# Side-chain swaps in a minibinder against a Clonostachys A/B barrel protein

The target is a stress-response A/B barrel domain-containing protein from the fungus Clonostachys. Its sequence here may represent one domain of the protein.

Target sequence: MSYTHTVSFRFRDGITPDSIKELVDKMLILKETCIHPRTGKPYIHSCSGGRDNSVQGLQKGFTHVFVVGFDTKEDRDYYALEDPVHLEFVNWSDSVAADVYAIDFVDGEFV

The binder is a 69-residue minibinder with three helices.

Starting design: NLALYRAAGRALYNASRAGSDREFRRYRRLAARAIRRYLRESGKSPSSVSFRILVDTLRQITREYRRQQ

Computed backbone of the complex, before any changes:
Amino acid sequence: MSYTHTVSFRFRDGITPDSIKELVDKMLILKETCIHPRTGKPYIHSCSGGRDNSVQGLQKGFTHVFVVGFDTKEDRDYYALEDPVHLEFVNWSDSVAADVYAIDFVDGEFV
Amino acid sequence: NLALYRAAGRALYNASRAGSDREFRRYRRLAARAIRRYLRESGKSPSSVSFRILVDTLRQITREYRRQQ
């Protein structure tokens, strides 16, 4: 079963491109730096993302999205709630983020 | 700051995995206390993303537990 975490960022007014790049770099490195204590190994299956380029303007102020894949619910929950590397990122992100929007799903489960 | 955030996350994680009503209520209380302490001692506003994540997580875990009862 595949668990997918999607997260979009809306940045504070006046945030520089360099600050946005810092968030992007910190987010993308999590795949390599988040280690599960039970295995001693990386547990994030995939991490991709990008800057919004939609033509319809329906993004509601969110400019950057990441899609983070996990093999298990336990790995996703550990990432979200316990992983010190991820939680340090969240705590730091207050310096640049005005809001986040997140939806998680299991592939193929609609009901 | 970070230590308090991690304490809240751990309590939320334990609440999400609770095997009994007693265990759930215990960890929910611990999470609520840790979240309040995080806001009080971090100097962050109630509108901060980190604080809102903790509060919304507590609400979601509570809703999920009640739905399963």

The site on the target is mostly helical, running from D77 to D94 and continuing through the loop residue A97 into a strand at A98, D99 and V100. It mixes acidic side chains, including E82, E88 and D94, with the polar N91 and nonpolar ones such as L81, P84, L87 and V90.

All structures and binding outcomes described here are computed predictions, and none has been tested by experiment. Each candidate is built from the best design so far and compared with it.

## S48R and V49D

How do S48R and V49D together alter the interaction between binder and target?

The predicted interaction is greatly diminished. In the starting design, the binder's loop residue S48 only grazes target D94. Its neighbour V49, in helix 3, makes a backbone hydrogen bond to D94 and rests against the target's A97, D99 and V100.

Neither new residue can be placed with confidence. A plausible reading is that aspartate puts a negative charge against nonpolar surface and close to the target's acidic D94 and D99, though the arginine may share the blame. Both swaps are dropped.

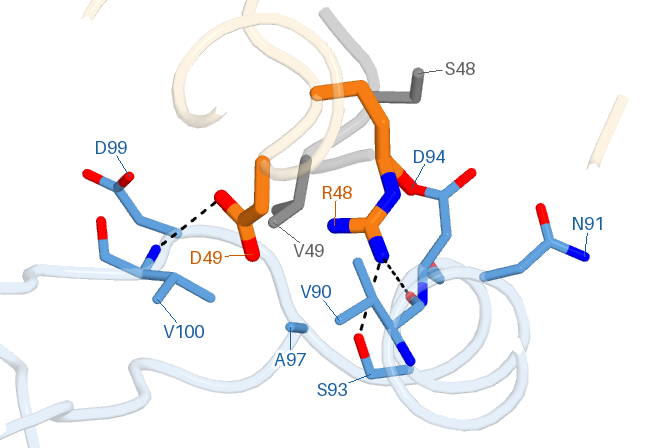
V49D and S48R beside target residues including D94, A97, D99 and V100, with old side chains gray, new ones orange and the target's residues blue. Throughout, dashed lines are the polar contacts of just the one model drawn; a bond that most other predictions lack is treated as absent in the text.

## Y5W

What does Y5W do to binding?

It is predicted to impair binding. The binder's Y5, in helix 1, lies against target L87 and V90, and tryptophan meets the same residues. The contacts therefore do not explain the loss, although the larger double ring may fit this patch less comfortably. Y5 stays.

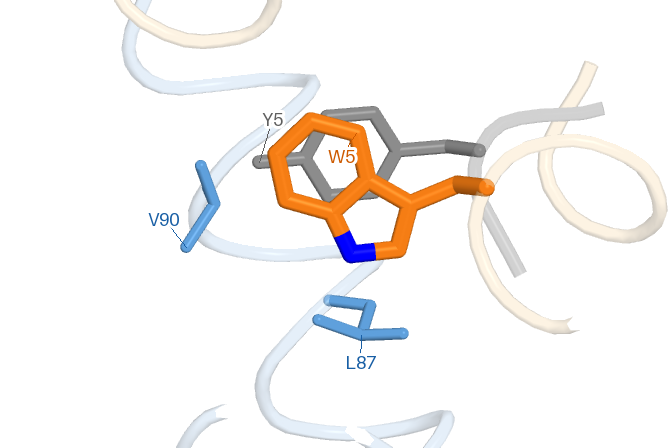
Y5W with target residues L87 and V90.

## T57S

Does T57S hurt binding?

No, it is predicted to help. Binder position 57, in helix 3, makes only glancing contact with target L81, whether it holds threonine or serine. The swap removes a methyl group and keeps the hydroxyl.

Elsewhere, binder R10 now settles against target E82, already its salt-bridge partner. A small adjustment between the binder's helices could be responsible, but the contacts at position 57 offer no explanation. T57S is carried forward.

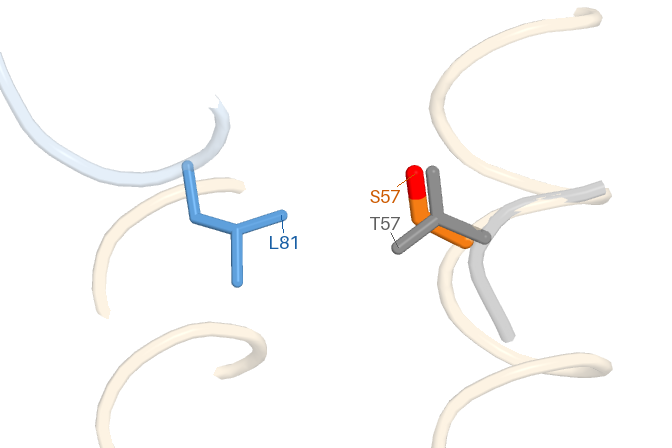
T57S with target residue L81.

## R6M

True or false: would R6M cost the binder some of its binding?

False; predicted binding is retained at about the same level. The binder's R6, in helix 1, leans on target P84 and L87, and methionine does likewise. Both partners are nonpolar, which suggests that arginine contributes here through its hydrocarbon stem, something methionine can imitate. With no clear gain, R6 stays.

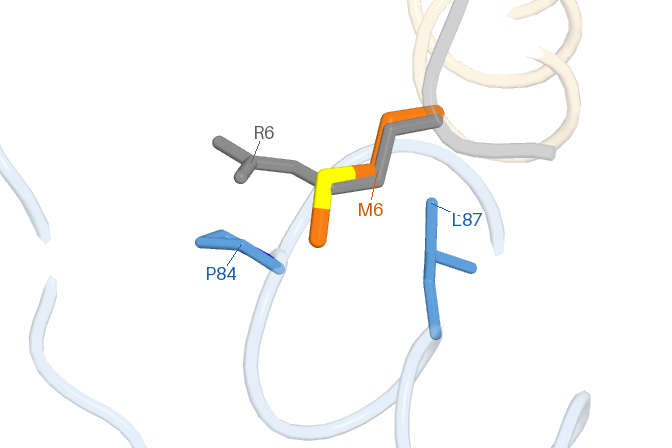
R6M with target residues P84 and L87.

## L2F

How does L2F alter the interaction with the target?

It leaves the predicted interaction essentially unaltered. The binder's L2, at the start of helix 1, sits against target E88. Phenylalanine keeps that contact and also reaches the target's P84 and L87, but binder R6 loses its own contact with L87. The ring may simply be taking over surface that a neighbour already covers. L2 is kept.

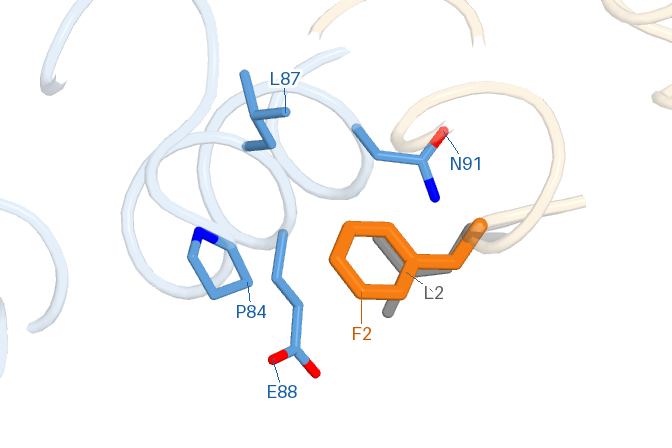
L2F with target residues P84, L87, E88 and N91.

## R10H and S16L

What do R10H and S16L together do to binding?

They enhance predicted binding. Both positions lie in the binder's helix 1. R10 lies against target E82 and forms a salt bridge with it, whereas histidine keeps the close contact and makes a hydrogen bond. S16 hardly reaches target L81, whereas leucine rests on both L81 and D77. Binder V49 also picks up contact with target A98.

Leucine plausibly covers nonpolar surface that serine is too small to bury, while histidine still gives E82 a polar partner. Neither swap is tested alone, so the credit belongs to the pair. Both join T57S in the best design so far.

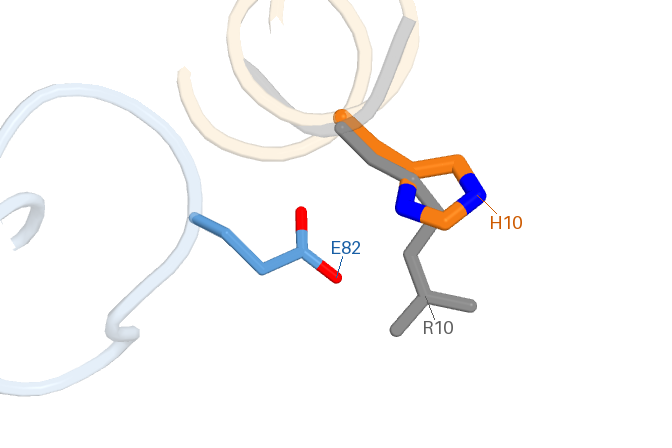
R10H with target residue E82.

## Y13F and V49F

Do Y13F and V49F hurt binding?

Yes, they hurt predicted binding badly. The binder's Y13, in helix 1, lies across target D77, Y78, L81 and E82, and phenylalanine keeps those contacts without the hydroxyl. At binder position 49, phenylalanine retains the backbone hydrogen bond to target D94 and the contacts with A97 and V100. However, it leaves the target's A98 and D99 and presses against S93 and D94.

The ring may be too bulky for the space that valine fills beside the target's strand. A cost from losing the Y13 hydroxyl cannot be excluded, and neither swap is kept.

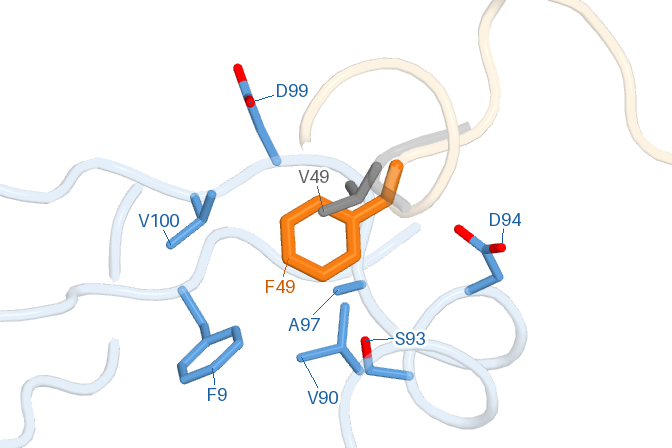
V49F with target residues including S93, D94, A97, D99 and V100.

## K44R

True or false: would K44R cost the binder some of its hold on the target?

False; modelled binding stays about the same. The binder's K44, in the loop between helices 2 and 3, hydrogen-bonds to the side chain and backbone of target N91. It also lies against target D94 and forms a salt bridge with it. Arginine reproduces all of this, presumably because it too is a long, positively charged hydrogen-bond donor. K44 stays.

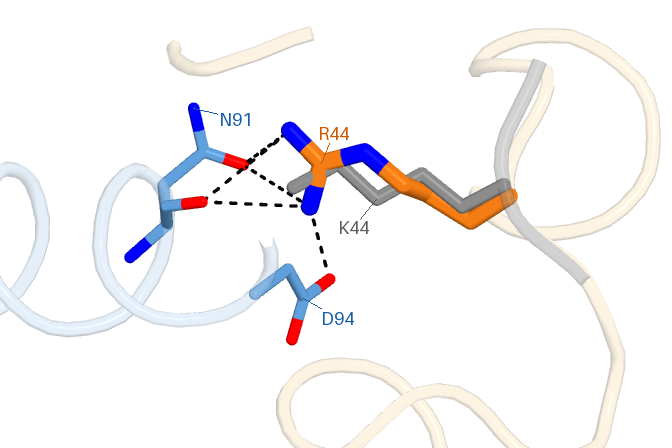
K44R with target residues N91 and D94.

## Y5D

How does Y5D change the interaction between the two proteins?

The predicted interaction is diminished. The binder's tyrosine covers target L87 and V90, while the short aspartate only brushes L87 and N91. Other binder residues lose contacts too: R6 with target L87, and V49 with target A98.

The likely cost is removing a ring from a nonpolar patch, perhaps compounded by bringing a negative charge to an acidic site. Y5 is retained.

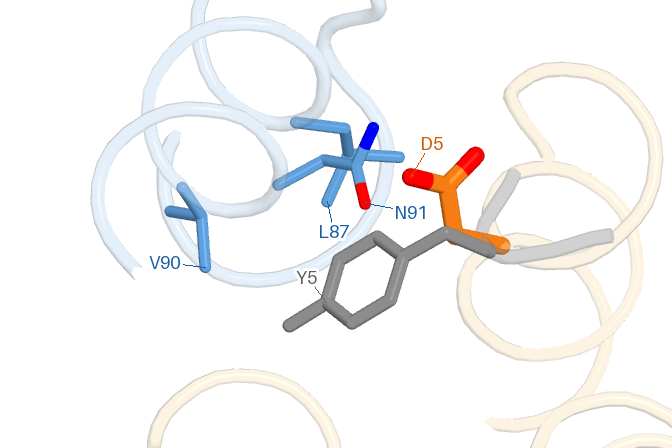
Y5D with target residues L87, V90 and N91.

## R6L

What effect does R6L have on binding?

It leaves predicted binding about unchanged. Leucine sits against target P84 and L87, as the binder's arginine does. Together with R6M, this suggests that the position needs some hydrocarbon surface and depends little on charge. The swap is not adopted.

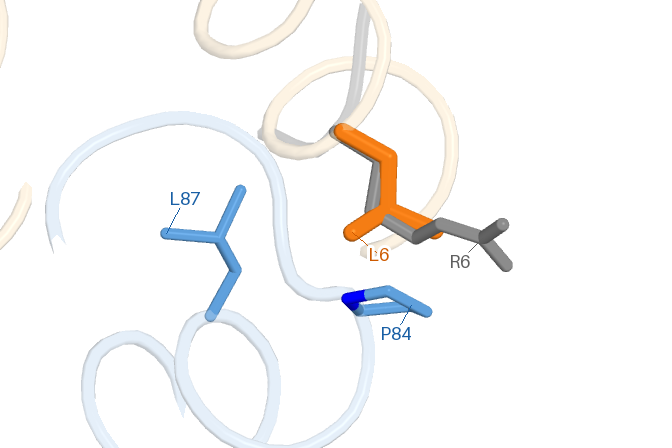
R6L with target residues P84 and L87.

## N1S and G9S

Do N1S and G9S hurt binding?

No, the pair is predicted to help. At the binder's N-terminus, N1 only skims target N91, whereas serine hydrogen-bonds to it. In helix 1, G9 has only faint contact with target L81, E82 and L87. Serine there hydrogen-bonds to the backbone of L81 and nestles against L87. Binder L2 also gains contact with target N91.

Serine seems well suited to both places, adding a hydrogen bond with little bulk, though the share due to each swap is unknown. Both are carried forward alongside R10H, S16L and T57S.

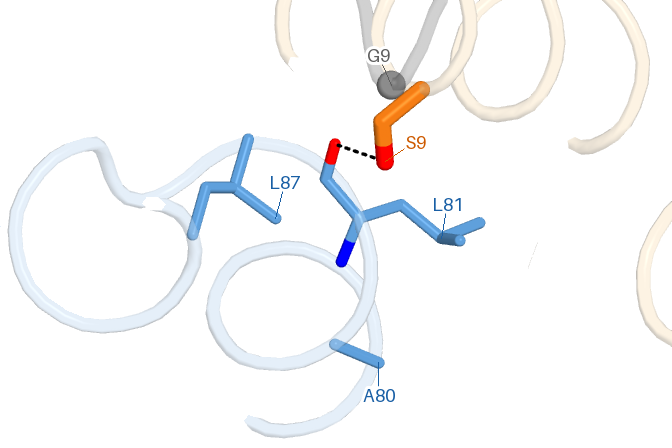
G9S with target residues A80, L81 and L87.

## K44R in the presence of S1 and S9

True or false: would K44R now cost the binder some of its binding?

False; predicted binding is retained, with no clear gain. Target N91 now has binder S1 and L2 as added partners, yet arginine still matches lysine. It hydrogen-bonds to the side chain and backbone of N91 and keeps both the close contact and the salt bridge with target D94. The best design so far keeps K44.

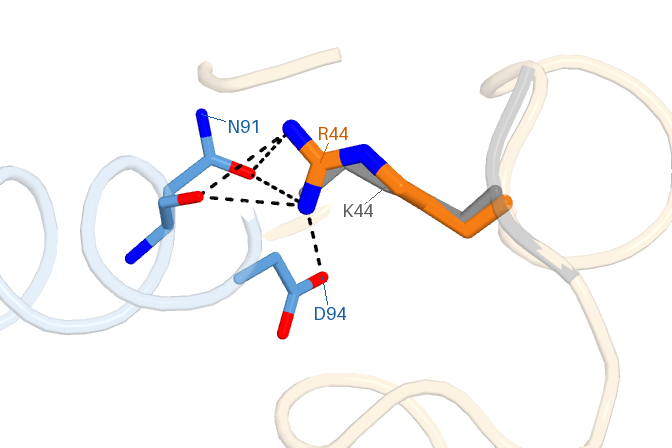
K44R beside the target's N91 and D94.

## K44R and T62V

How do K44R and T62V together alter the interaction?

They leave the computed interaction much as it is. Arginine again preserves lysine's contacts with target N91 and D94. Binder position 62, in helix 3, has no lasting contact with the target as either threonine or valine, so exchanging its hydroxyl for a methyl group probably matters little to the interface. Neither swap is taken up.

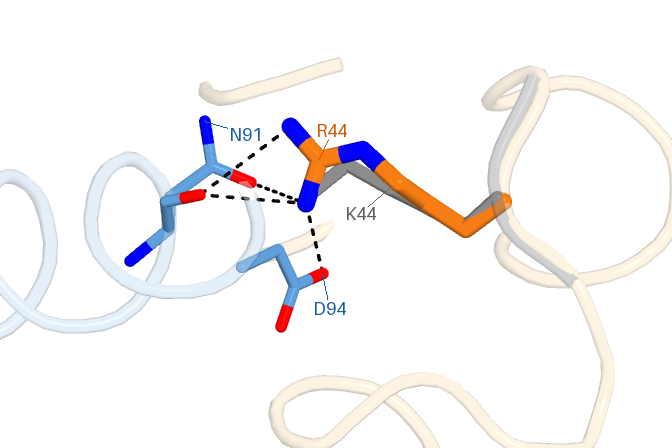
K44R shown with N91 and D94 of the target.

## L12F and Y38S

What do L12F and Y38S do to binding?

They severely impair predicted binding. Binder position 12, in helix 1, only grazes target L81 as either leucine or phenylalanine. The binder's Y38 reaches from helix 2 to hydrogen-bond with target N91, but serine makes no stable contact with the target. Binder S1 also loses its hydrogen bond to N91, and binder Y5 and S9 both lose their packing against target L87.

Serine has a hydroxyl but lacks tyrosine's reach. The wider losses suggest that helix 1 shifts, whether from the missing ring at position 38, the added bulk at position 12, or both. The pair is discarded.

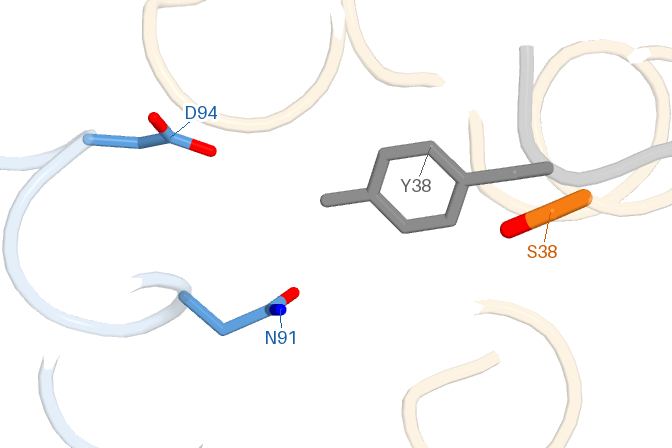
Y38S with target residues N91 and D94.

## Y5W and K44H

Do Y5W and K44H hurt binding?

Yes, they are predicted to hurt it. Tryptophan keeps tyrosine's contacts with target L87 and V90, adds contact with N91 and hydrogen-bonds to the L87 backbone. Binder R6 gains a hydrogen bond to the backbone of target P84 and a salt bridge with E88, while binder S50 settles against target D94.

Histidine at binder position 44 touches D94 and hydrogen-bonds to it, but lacks lysine's salt bridge and its hydrogen bonds to target N91. Binder S1 loses its bond to N91 as well. The shorter, mostly neutral histidine may be a poor substitute, although Y5W also lowers predicted binding on its own in the starting design. New contacts evidently do not guarantee a better prediction, and both swaps are dropped.

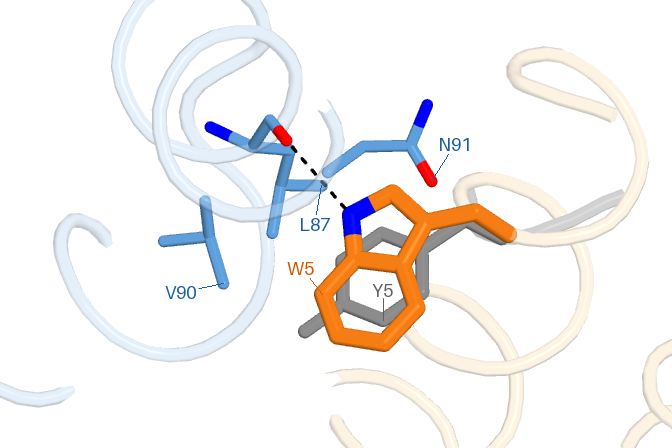
Y5W with target residues L87, V90 and N91.

## Y5H and L16I

True or false: would Y5H and L16I cost the binder some of its binding?

False; binding is expected to stay about the same. Histidine at binder position 5 gives up target L87 and keeps V90, while touching N91 and hydrogen-bonding to it. Isoleucine at position 16 meets target D77 and L81, as leucine does. Elsewhere, binder K44 loses its hydrogen bond to the N91 side chain, and binder V49 loses contact with target A98.

The gains and losses may roughly cancel. Histidine offers a ring without tryptophan's bulk or aspartate's negative charge, which could explain why it is tolerated in this pair. Neither swap is carried forward.

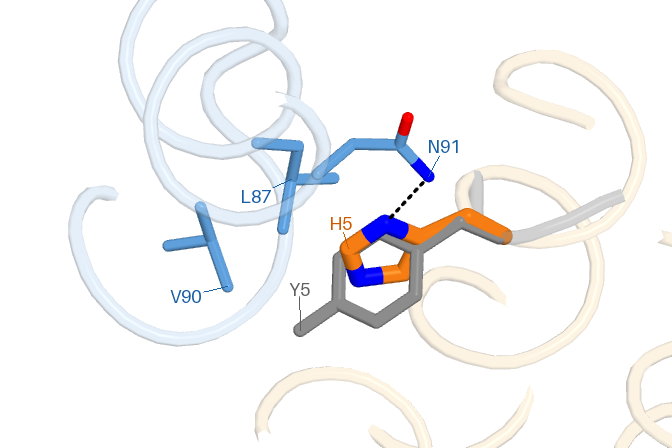
Y5H with target residues L87, V90 and N91.

## The design with N1S, G9S, R10H, S16L and T57S

The best design overall carries N1S, G9S, R10H, S16L and T57S. Its predicted binding is far better than that of the starting design, and its interface is modelled with confidence.

Final design: SLALYRAASHALYNALRAGSDREFRRYRRLAARAIRRYLRESGKSPSSVSFRILVDSLRQITREYRRQQ

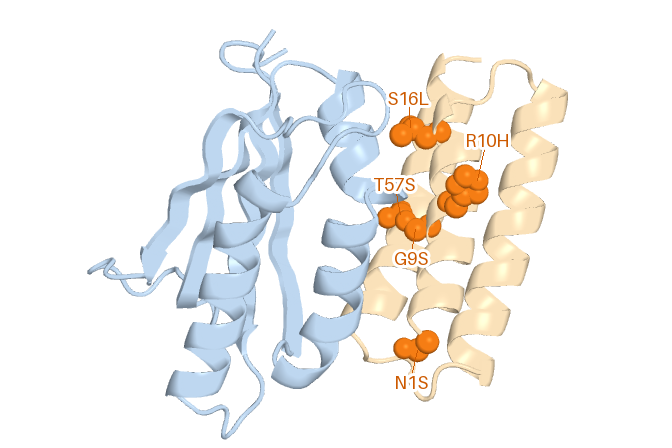
The whole final complex, with the target pale blue, the binder pale orange and the side chains that differ from the start as orange spheres.

## What this target wants from a binder

Along the binder's helix 1, the predictions favor nonpolar coverage interspersed with small hydrogen-bonding groups. Y5 covers target L87 and V90, while Y13 and L16 cover the region around target D77 and L81. Binder S1, S9 and H10 hydrogen-bond to the target's N91, L81 backbone and E82, respectively. The support for S1 with S9, and for H10 with L16, comes only from paired swaps. Binder position 6 accepts arginine, methionine or leucine, and position 2 accepts leucine or phenylalanine.

Around target N91 and D94, the predictions favor hydrogen-bond donors with reach: tyrosine at binder position 38, and lysine or arginine at 44. In helix 3, the compact V49 and nonpolar I53 meet the target's strand, S50 bonds to target D94, and R52 pairs with target D99, although only V49 among these is ever swapped. Serine is preferred to threonine at binder position 57, for reasons the contacts leave unclear.

The predictions argue against tryptophan or aspartate at binder position 5, and give no support to histidine at 44. The largest predicted losses come in candidates that put aspartate or phenylalanine at 49, or serine at 38. Each of those carries a second swap, so the cautious course is to keep a small nonpolar side chain at 49 and the long, hydroxyl-tipped tyrosine at 38.